# Nanobody design against a DUF488 domain-containing protein

The target was a DUF488 domain-containing protein from Thermodesulfobacteriota.

Target sequence: MSIENSFFSSKAPKERKVCIAKWHRNWSGPRAERFAPSDPNAVDWKAAYRKELESRFPTPSSLRLYLQEIEKRTPDPILCCFELNPEECHRRVLAAFIKENINLDVPEWNGRRHDGQFSLLP

Starting nanobody, numbered sequentially along the chain: QVQLQESGGGLVQAGGSLRLSCAGSGRTDDILSMAWFRQAPGKEREFVSSIIFSDSYTVYRDSVKGRFTIARDNAANAVYLQMNSLKPEDTAVYYCAAILEEEVYLYWGQGTQVTVSS

The predicted pose of the binder on its target:
Amino acid sequence: MSIENSFFSSKAPKERKVCIAKWHRNWSGPRAERFAPSDPNAVDWKAAYRKELESRFPTPSSLRLYLQEIEKRTPDPILCCFELNPEECHRRVLAAFIKENINLDVPEWNGRRHDGQFSLLP
Amino acid sequence: QVQLQESGGGLVQAGGSLRLSCAGSGRTDDILSMAWFRQAPGKEREFVSSIIFSDSYTVYRDSVKGRFTIARDNAANAVYLQMNSLKPEDTAVYYCAAILEEEVYLYWGQGTQVTVSS
Repeated sequence: MSIENSFFSSKAPKERKVCIAKWHRNWSGPRAERFAPSDPNAVDWKAAYRKELESRFPTPSSLRLYLQEIEKRTPDPILCCFELNPEECHRRVLAAFIKENINLDVPEWNGRRHDGQFSLLP
Repeated sequence: QVQLQESGGGLVQAGGSLRLSCAGSGRTDDILSMAWFRQAPGKEREFVSSIIFSDSYTVYRDSVKGRFTIARDNAANAVYLQMNSLKPEDTAVYYCAAILEEEVYLYWGQGTQVTVSS
């Protein structure tokens, strides 16, 4: 299972992008709504989002089952939110939650060269 | 609807072993995963272990890794929890839980008491 994080406007392949934002109303691609925060602007949003994830995924297996469902629809998914800086985005909190529960790394997509072309990220 | 029944709890001395079983009835063909939780007096219910039926993927709470083993009974939609090297801090009511297809919440058993004496 290969899962990465990015932002919507990155150069990551469009067909791999999966929306984890509640308010991207024009997104026509796949969505992982159970990963979307209910209140992304809460004052203590990191802690609130973490509690929300724990409630939605009461066992590590429930989290893995949902990731498997996402991967069936979108192979090698890239979970996307709006912020360029991952420290300002719920995707970093989600990546930590996934690592803690099922020991799966969810790195930022880094734009590796394909067939010796060019790197899209530093 | 699914109904879960735990068994195998009891009193055991520290260092001993117990095997808990959880049998499902009802819509057991729809079960995707089963898990064990425990709750000690005055504490919150905590995750112990889980297994996904389709690929036997298992997860353990760090404090029980290497001592506890979850496995599926081949003939049934049932699981057991083999608990070895038991410690007094493992004393709790142990609950079986299941996740069914198209469901996001857990179905719970009634619990079985495990008491580990020093």

All structures and changes in binding described here were computed, and none was checked by experiment.

## 1. V to Y at position 104

The predicted verdict on V to Y at position 104, in the binder's CDR3, was essentially unchanged binding. V104 had rested against the target's R34. The larger tyrosine kept that contact, reached the target's Y66 and hydrogen-bonded to its E69. These additions brought no clear advantage, so the starting sequence remained the working design.

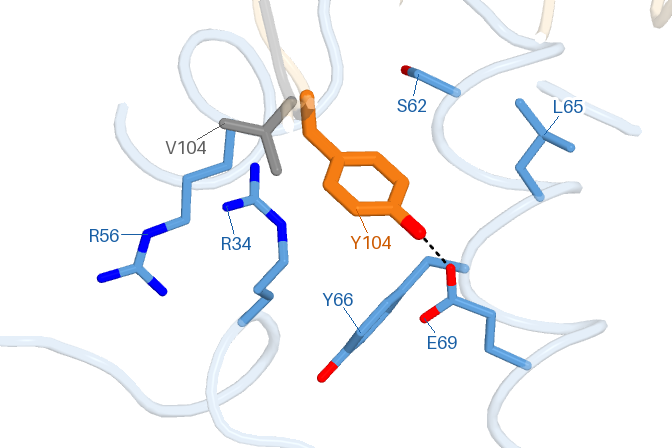
V to Y at position 104 near target R34, Y66 and E69, with the old side chain gray, the new one orange and target residues blue. Here and below, any dashes link polar atoms that lie close in one sampled model; the description keeps to bonds found in a majority of the models.

## 2. S to I at position 33 and I to Q at position 52

Introducing S to I at position 33 (CDR1) and I to Q at position 52 (CDR2) sharply lowered the binder's predicted affinity. S33 had only grazed the target's S61 and L65, while I52 had lain against S61, R64 and L65. The mutant could not be placed on the target reliably, leaving no new contacts to interpret and no way to divide the blame. It was dropped.

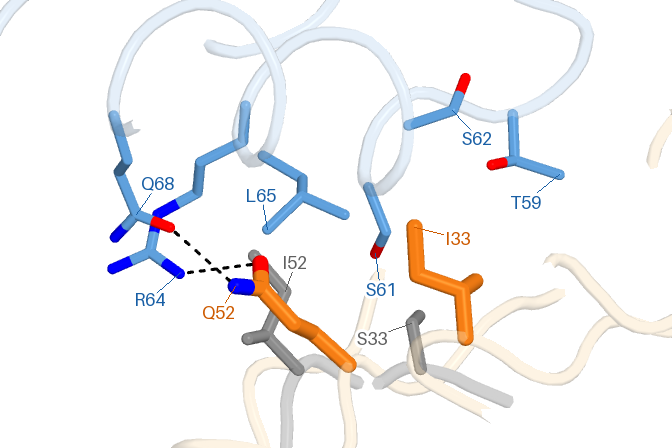
S to I at position 33 and I to Q at position 52, with target S61, R64, L65 and Q68.

## 3. I to Q at position 52 and V to Y at position 104

Together, I to Q at position 52 and V to Y at position 104 probably made little difference to predicted binding. Glutamine stayed against the target's L65 and traded packing on S61 and R64 for hydrogen bonds to R64 and Q68. The binder's D55 switched from a hydrogen bond with Q68 to a salt bridge with R64, and Y104 lay on target R34 as valine had. Neither edit was kept, though glutamine was evidently tolerable at 52.

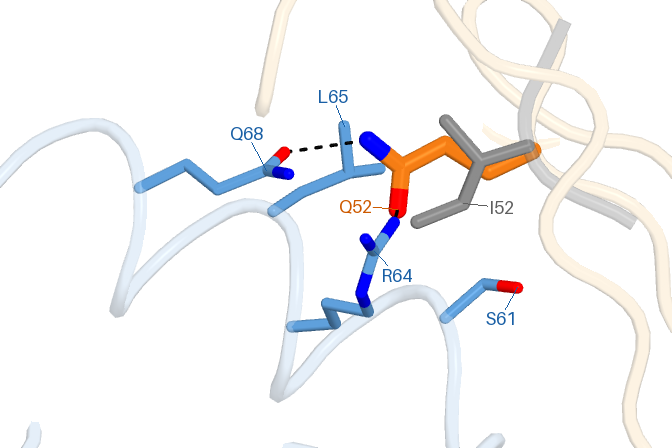
I to Q at position 52, with target S61, R64, L65 and Q68.

## 4. Y to D at position 57

The modelled interaction between the target and the mutant with Y to D at position 57 was about the same as before. In CDR2, Y57 had covered the target's R64 and I102 and hydrogen-bonded to the I102 backbone. Aspartate lost I102 but stayed against R64 and formed a salt bridge with it. The charge pairing may have offset the loss of the ring. The working design kept tyrosine.

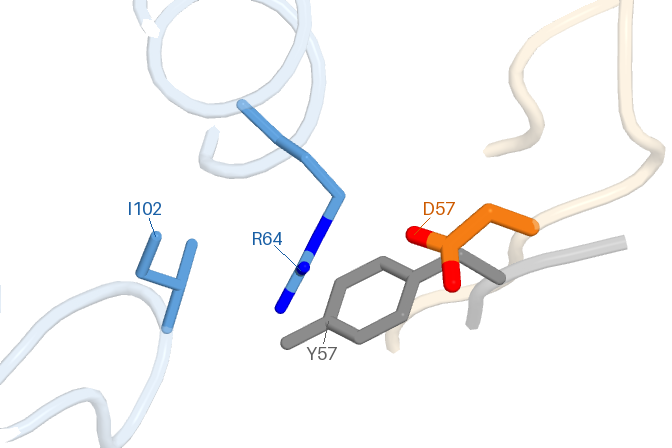
Y to D at position 57, with target R64 and I102.

## 5. S to E at position 50 and V to Q at position 104

Benchmarked against the working design, the mutant with S to E at position 50 and V to Q at position 104 ranked far lower for predicted binding. S50, in CDR2, had hydrogen-bonded to the target's S61, and V104 had touched its R34. No dependable complex emerged. Glutamate may have been too long for the space beside S61, but its effect could not be separated from the glutamine's. Both edits were discarded.

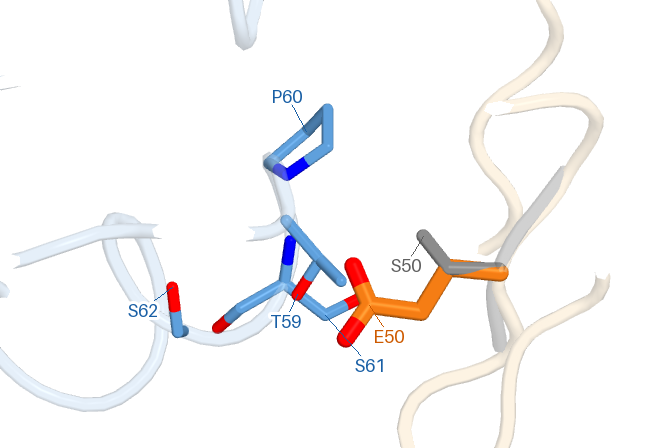
S to E at position 50, with the mutant laid onto the earlier design's pose near target T59, P60, S61 and S62.

## 6. S to D at position 50 and V to Y at position 104

What S to D at position 50 and V to Y at position 104 did, basically, was boost predicted binding. D50 kept the hydrogen bond to the target's S61, added one to its backbone and packed against it. A short carboxylate is well suited to accepting bonds from a serine hydroxyl and an exposed backbone NH near the start of a helix. Y104 lay against target R34 and Y66.

Since the tyrosine alone had been neutral, aspartate was the likelier source of the gain, although the two may have cooperated. Both entered the working design.

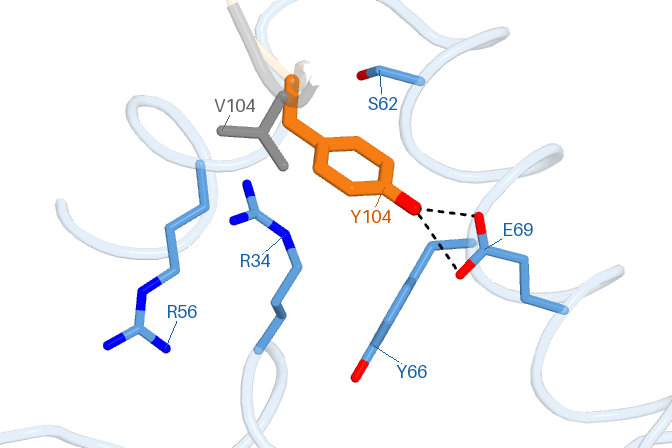
V to Y at position 104, with target R34, Y66 and E69.

## 7. I to N at position 99

The computed verdict on I to N at position 99 was greatly reduced binding. This CDR3 isoleucine had sat against the target's S62, whereas asparagine only brushed S62 and L65. The binder's D55 also lost a hydrogen bond to target Q68. The smaller, polar side chain apparently gave up useful packing without finding a bonding partner, and I99 stayed.

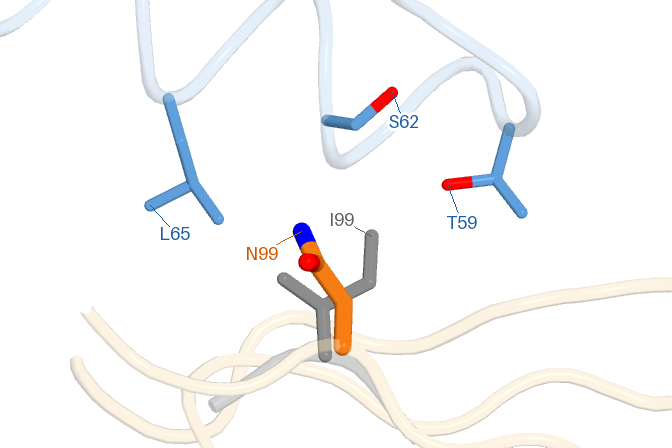
I to N at position 99, with target T59, S62 and L65.

## 8. L to M at position 32

Introducing L to M at position 32 kept the binder's predicted affinity about where it was. Both side chains reached from CDR1 to the target's L65, suggesting that either hydrophobic shape could cover it. The edit was not carried forward.

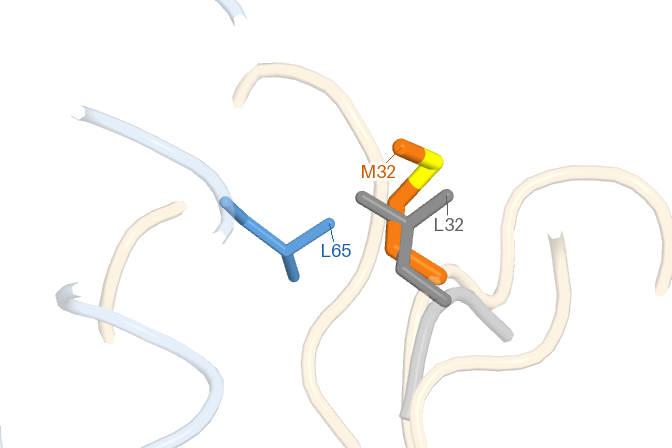
L to M at position 32, with target L65.

## 9. Y to W at position 57

Y to W at position 57 probably improved binding, according to the prediction. In the working design, Y57 had been touching only the target's R64. Tryptophan spanned P60, R64 and I102. Its broader ring plausibly suited a patch formed by a proline, an isoleucine and the long stem of an arginine. W57 joined D50 and Y104 in the working design.

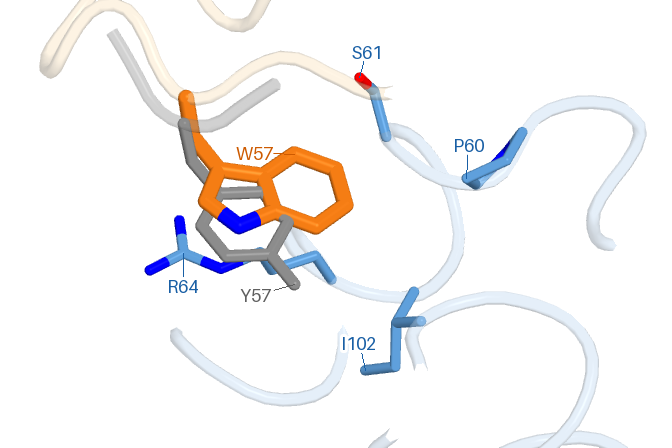
Y to W at position 57, with target P60, R64 and I102.

## 10. D to Y at position 55 and I to L at position 99

The predicted interaction between the target and the mutant with D to Y at position 55 and I to L at position 99 was largely unaffected. At 55, in CDR2, a salt bridge with the target's R64 gave way to packing and a hydrogen bond with Q68. Leucine rested on target S62 as isoleucine had, consistent with a need for hydrophobic bulk at 99. Neither edit was adopted.

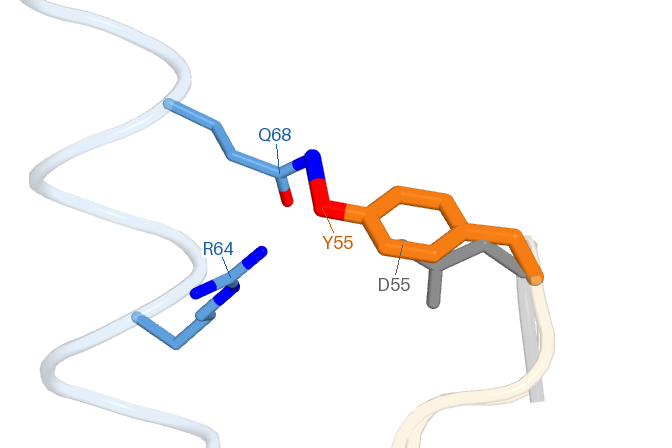
D to Y at position 55, with target R64 and Q68.

## 11. A to Q at position 35 and I to H at position 52

Benchmarked against the working design, the mutant with A to Q at position 35 and I to H at position 52 ranked much lower for predicted binding. A35, in CDR1, had scarcely reached the target's T59, while glutamine pressed against it and hydrogen-bonded to S61. Histidine stayed on target R64 and L65 and hydrogen-bonded to R64, but left S61. The binder's S33 also gained a hydrogen bond to S61, and its D50 met P60.

These mostly added contacts did not explain the decline. Crowding or buried polar groups were possible causes, and both edits were rejected.

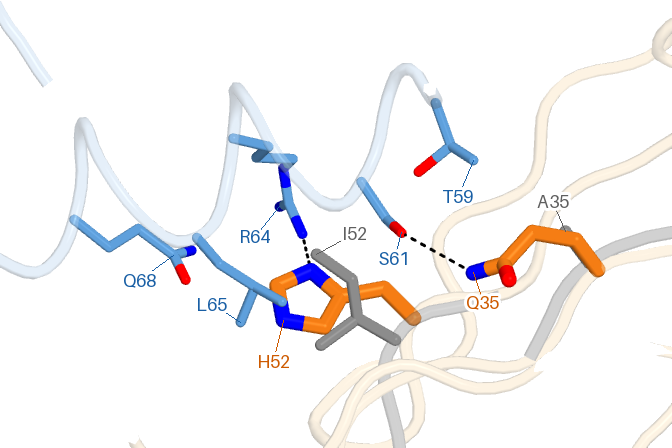
A to Q at position 35 and I to H at position 52, with target T59, S61, R64, L65 and Q68.

## 12. V to L at position 59 and Y to K at position 104

What V to L at position 59 and Y to K at position 104 did was reduce predicted binding severely. In CDR2, leucine kept valine's contact with the target's P60 and added I102. K104 found no stable partner where tyrosine had lain on target R34, perhaps because like charges repel.

The rest of the interface shifted too. The binder's I52 left S61, its W57 left P60, and the salt bridge to R64 passed from D55 to D50. New hydrogen bonds, from binder S33 to target S61 and from the W57 backbone to R64, did not rescue the mutant. Either edit could have been responsible, and neither was kept.

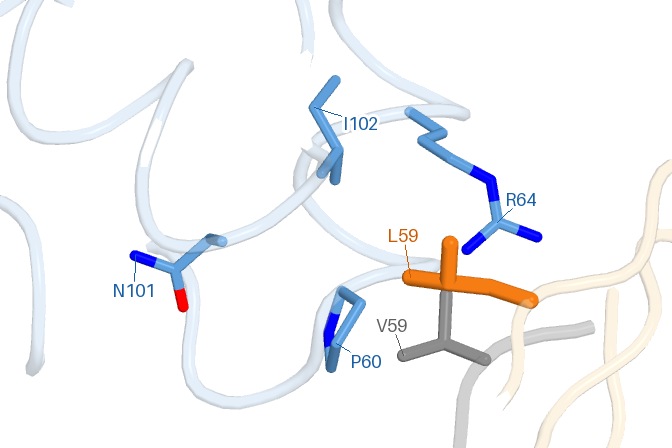
V to L at position 59, with target P60, R64, N101 and I102.

## 13. D to E at position 50 and W to F at position 57

The predicted verdict on D to E at position 50 with W to F at position 57 was far weaker binding. The edits lengthened the side chain bonded to the target's S61 and shrank the ring covering its P60, R64 and I102. The mutant had no trustworthy bound arrangement and was dropped. Glutamate at 50 had now appeared in two such mutants, although never as the only edit.

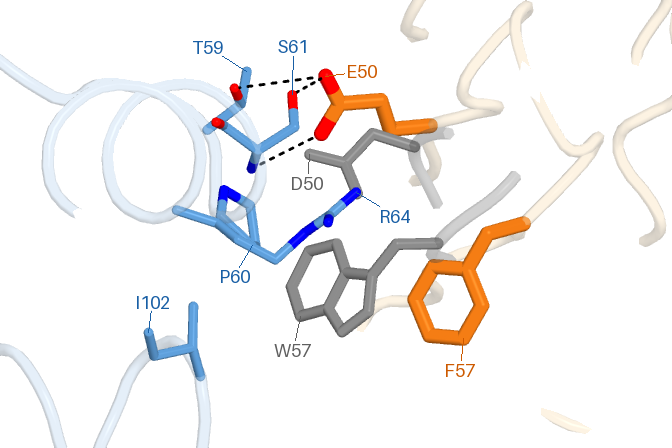
D to E at position 50 and W to F at position 57, with target T59, P60, S61, R64 and I102.

## 14. A to P at position 35 and D to N at position 50

Introducing A to P at position 35 and D to N at position 50 lowered predicted affinity steeply, and the binder's placement became uncertain. A35 had made only slight contact with the target's T59, but proline could have distorted the binder's backbone. Asparagine removed the charge from the group bonded to target S61. The two effects could not be told apart, and the working design stood.

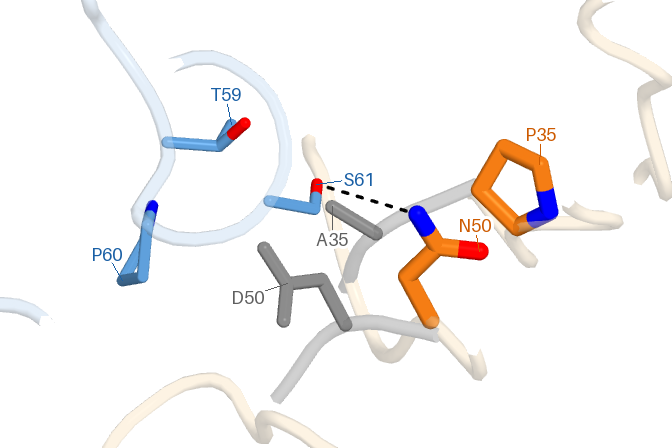
A to P at position 35 and D to N at position 50, with target T59, P60 and S61.

## 15. W to Y at position 57 and V to K at position 59

Together, W to Y at position 57 and V to K at position 59 probably impaired binding in the model. Tyrosine retained the target's R64 but lost P60 and I102, while lysine touched P60 as valine had. The binder's D55 lost its salt bridge to R64, and its framework F47 gained contact with T59. Undoing the gain from mutant 9 could account for the decline, so lysine's own effect remained unclear. The mutant was set aside.

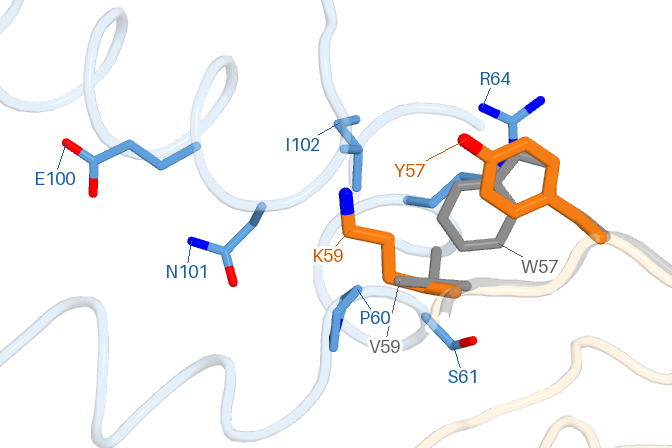
W to Y at position 57 and V to K at position 59, with target P60, R64 and I102.

## 16. S to I at position 33

The computed interaction between the target and the mutant with S to I at position 33 suffered. Where serine had just skimmed the target's S61 and L65, isoleucine packed against both and against S62. The binder's F47 and D50 picked up T59, but its I52 lost R64 and its W57 lost P60 and I102. The extra bulk seemed to push the binder off more valuable contacts, which may also have contributed in mutant 2. Serine was retained.

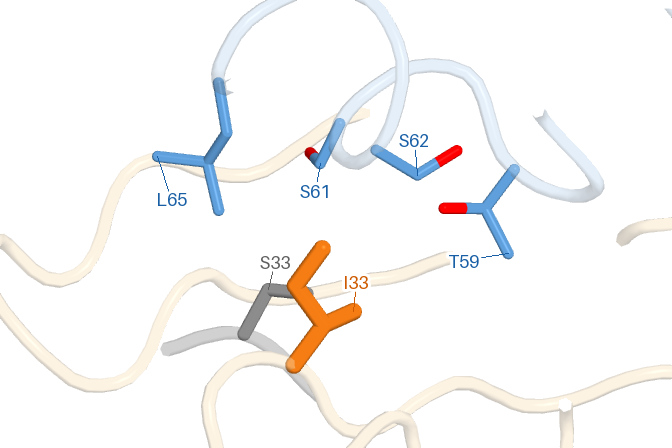
S to I at position 33, with target T59, S61, S62 and L65.

## 17. I to Q at position 52

Benchmarked against the working design, the mutant with I to Q at position 52 ranked higher for predicted binding. Glutamine gave up isoleucine's packing on the target's S61 and R64, remained against L65, and hydrogen-bonded to R64 and Q68. The binder's D50 also gained contact with P60. An amide on a flexible stem seemed to suit this partly polar helix face.

Q52 had made the same contacts in mutant 3 without a gain, so its benefit may have depended on D50 or W57, both absent then. It was carried forward.

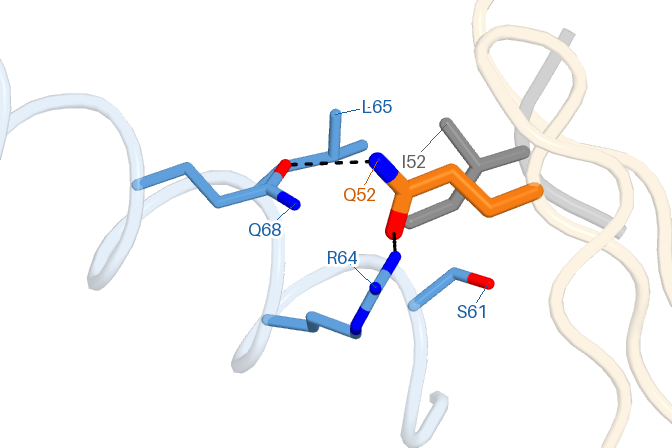
I to Q at position 52, with target S61, R64, L65 and Q68.

## 18. D to G at position 50

What D to G at position 50 did was weaken predicted binding. Glycine lost the packing on the target's P60 and S61 and the hydrogen bonds to S61, and the binder's F47 gaining T59 did not compensate. This single edit supported a direct role for aspartate, which stayed in the working design.

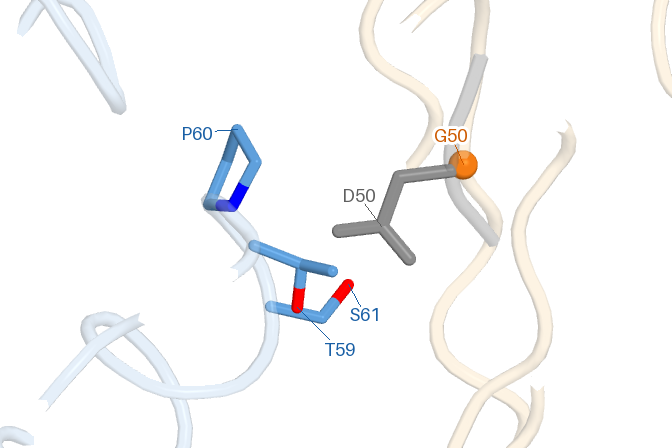
D to G at position 50, with target T59, P60 and S61.

## The final design

The best design was mutant 17, which carried S to D at position 50, I to Q at position 52, Y to W at position 57 and V to Y at position 104. Its predicted binding was far better than that of the starting nanobody, and its interface was modelled with confidence.

Final sequence: QVQLQESGGGLVQAGGSLRLSCAGSGRTDDILSMAWFRQAPGKEREFVSDIQFSDSWTVYRDSVKGRFTIARDNAANAVYLQMNSLKPEDTAVYYCAAILEEEYYLYWGQGTQVTVSS

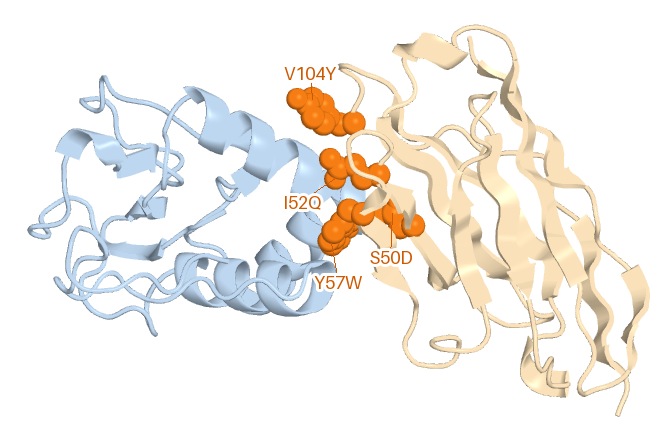
The final complex, with the target pale blue, the binder pale orange and the side chains that differ from the start as orange spheres.

## What the predictions favored

The predictions favored a binder whose CDR2 fitted the target's helical stretch from P60 to Q68. They preferred aspartate at 50 to hydrogen-bond with target S61, and tryptophan at 57 to cover P60, R64 and I102. With those in place, they preferred glutamine at 52 to bond with R64 and Q68.

Hydrophobic binder residues surrounded this center: leucine or methionine at 32 on target L65, isoleucine or leucine at 99 on S62, F37 and L106 on the P58–T59 loop, and F47 and V59 on P60. Binder position 55 accepted aspartate facing R64 or tyrosine facing Q68, and position 104 accepted valine or tyrosine against R34.

Single edits argued against isoleucine at 33, glycine at 50 and asparagine at 99. Glutamine or proline at 35, glutamate or asparagine at 50, histidine at 52, phenylalanine at 57, leucine or lysine at 59, and glutamine or lysine at 104 appeared only in unfavorable pairs, so the case against each was less certain. Added contacts did not by themselves raise predicted affinity, and the favored designs kept small side chains at binder positions 33 and 35.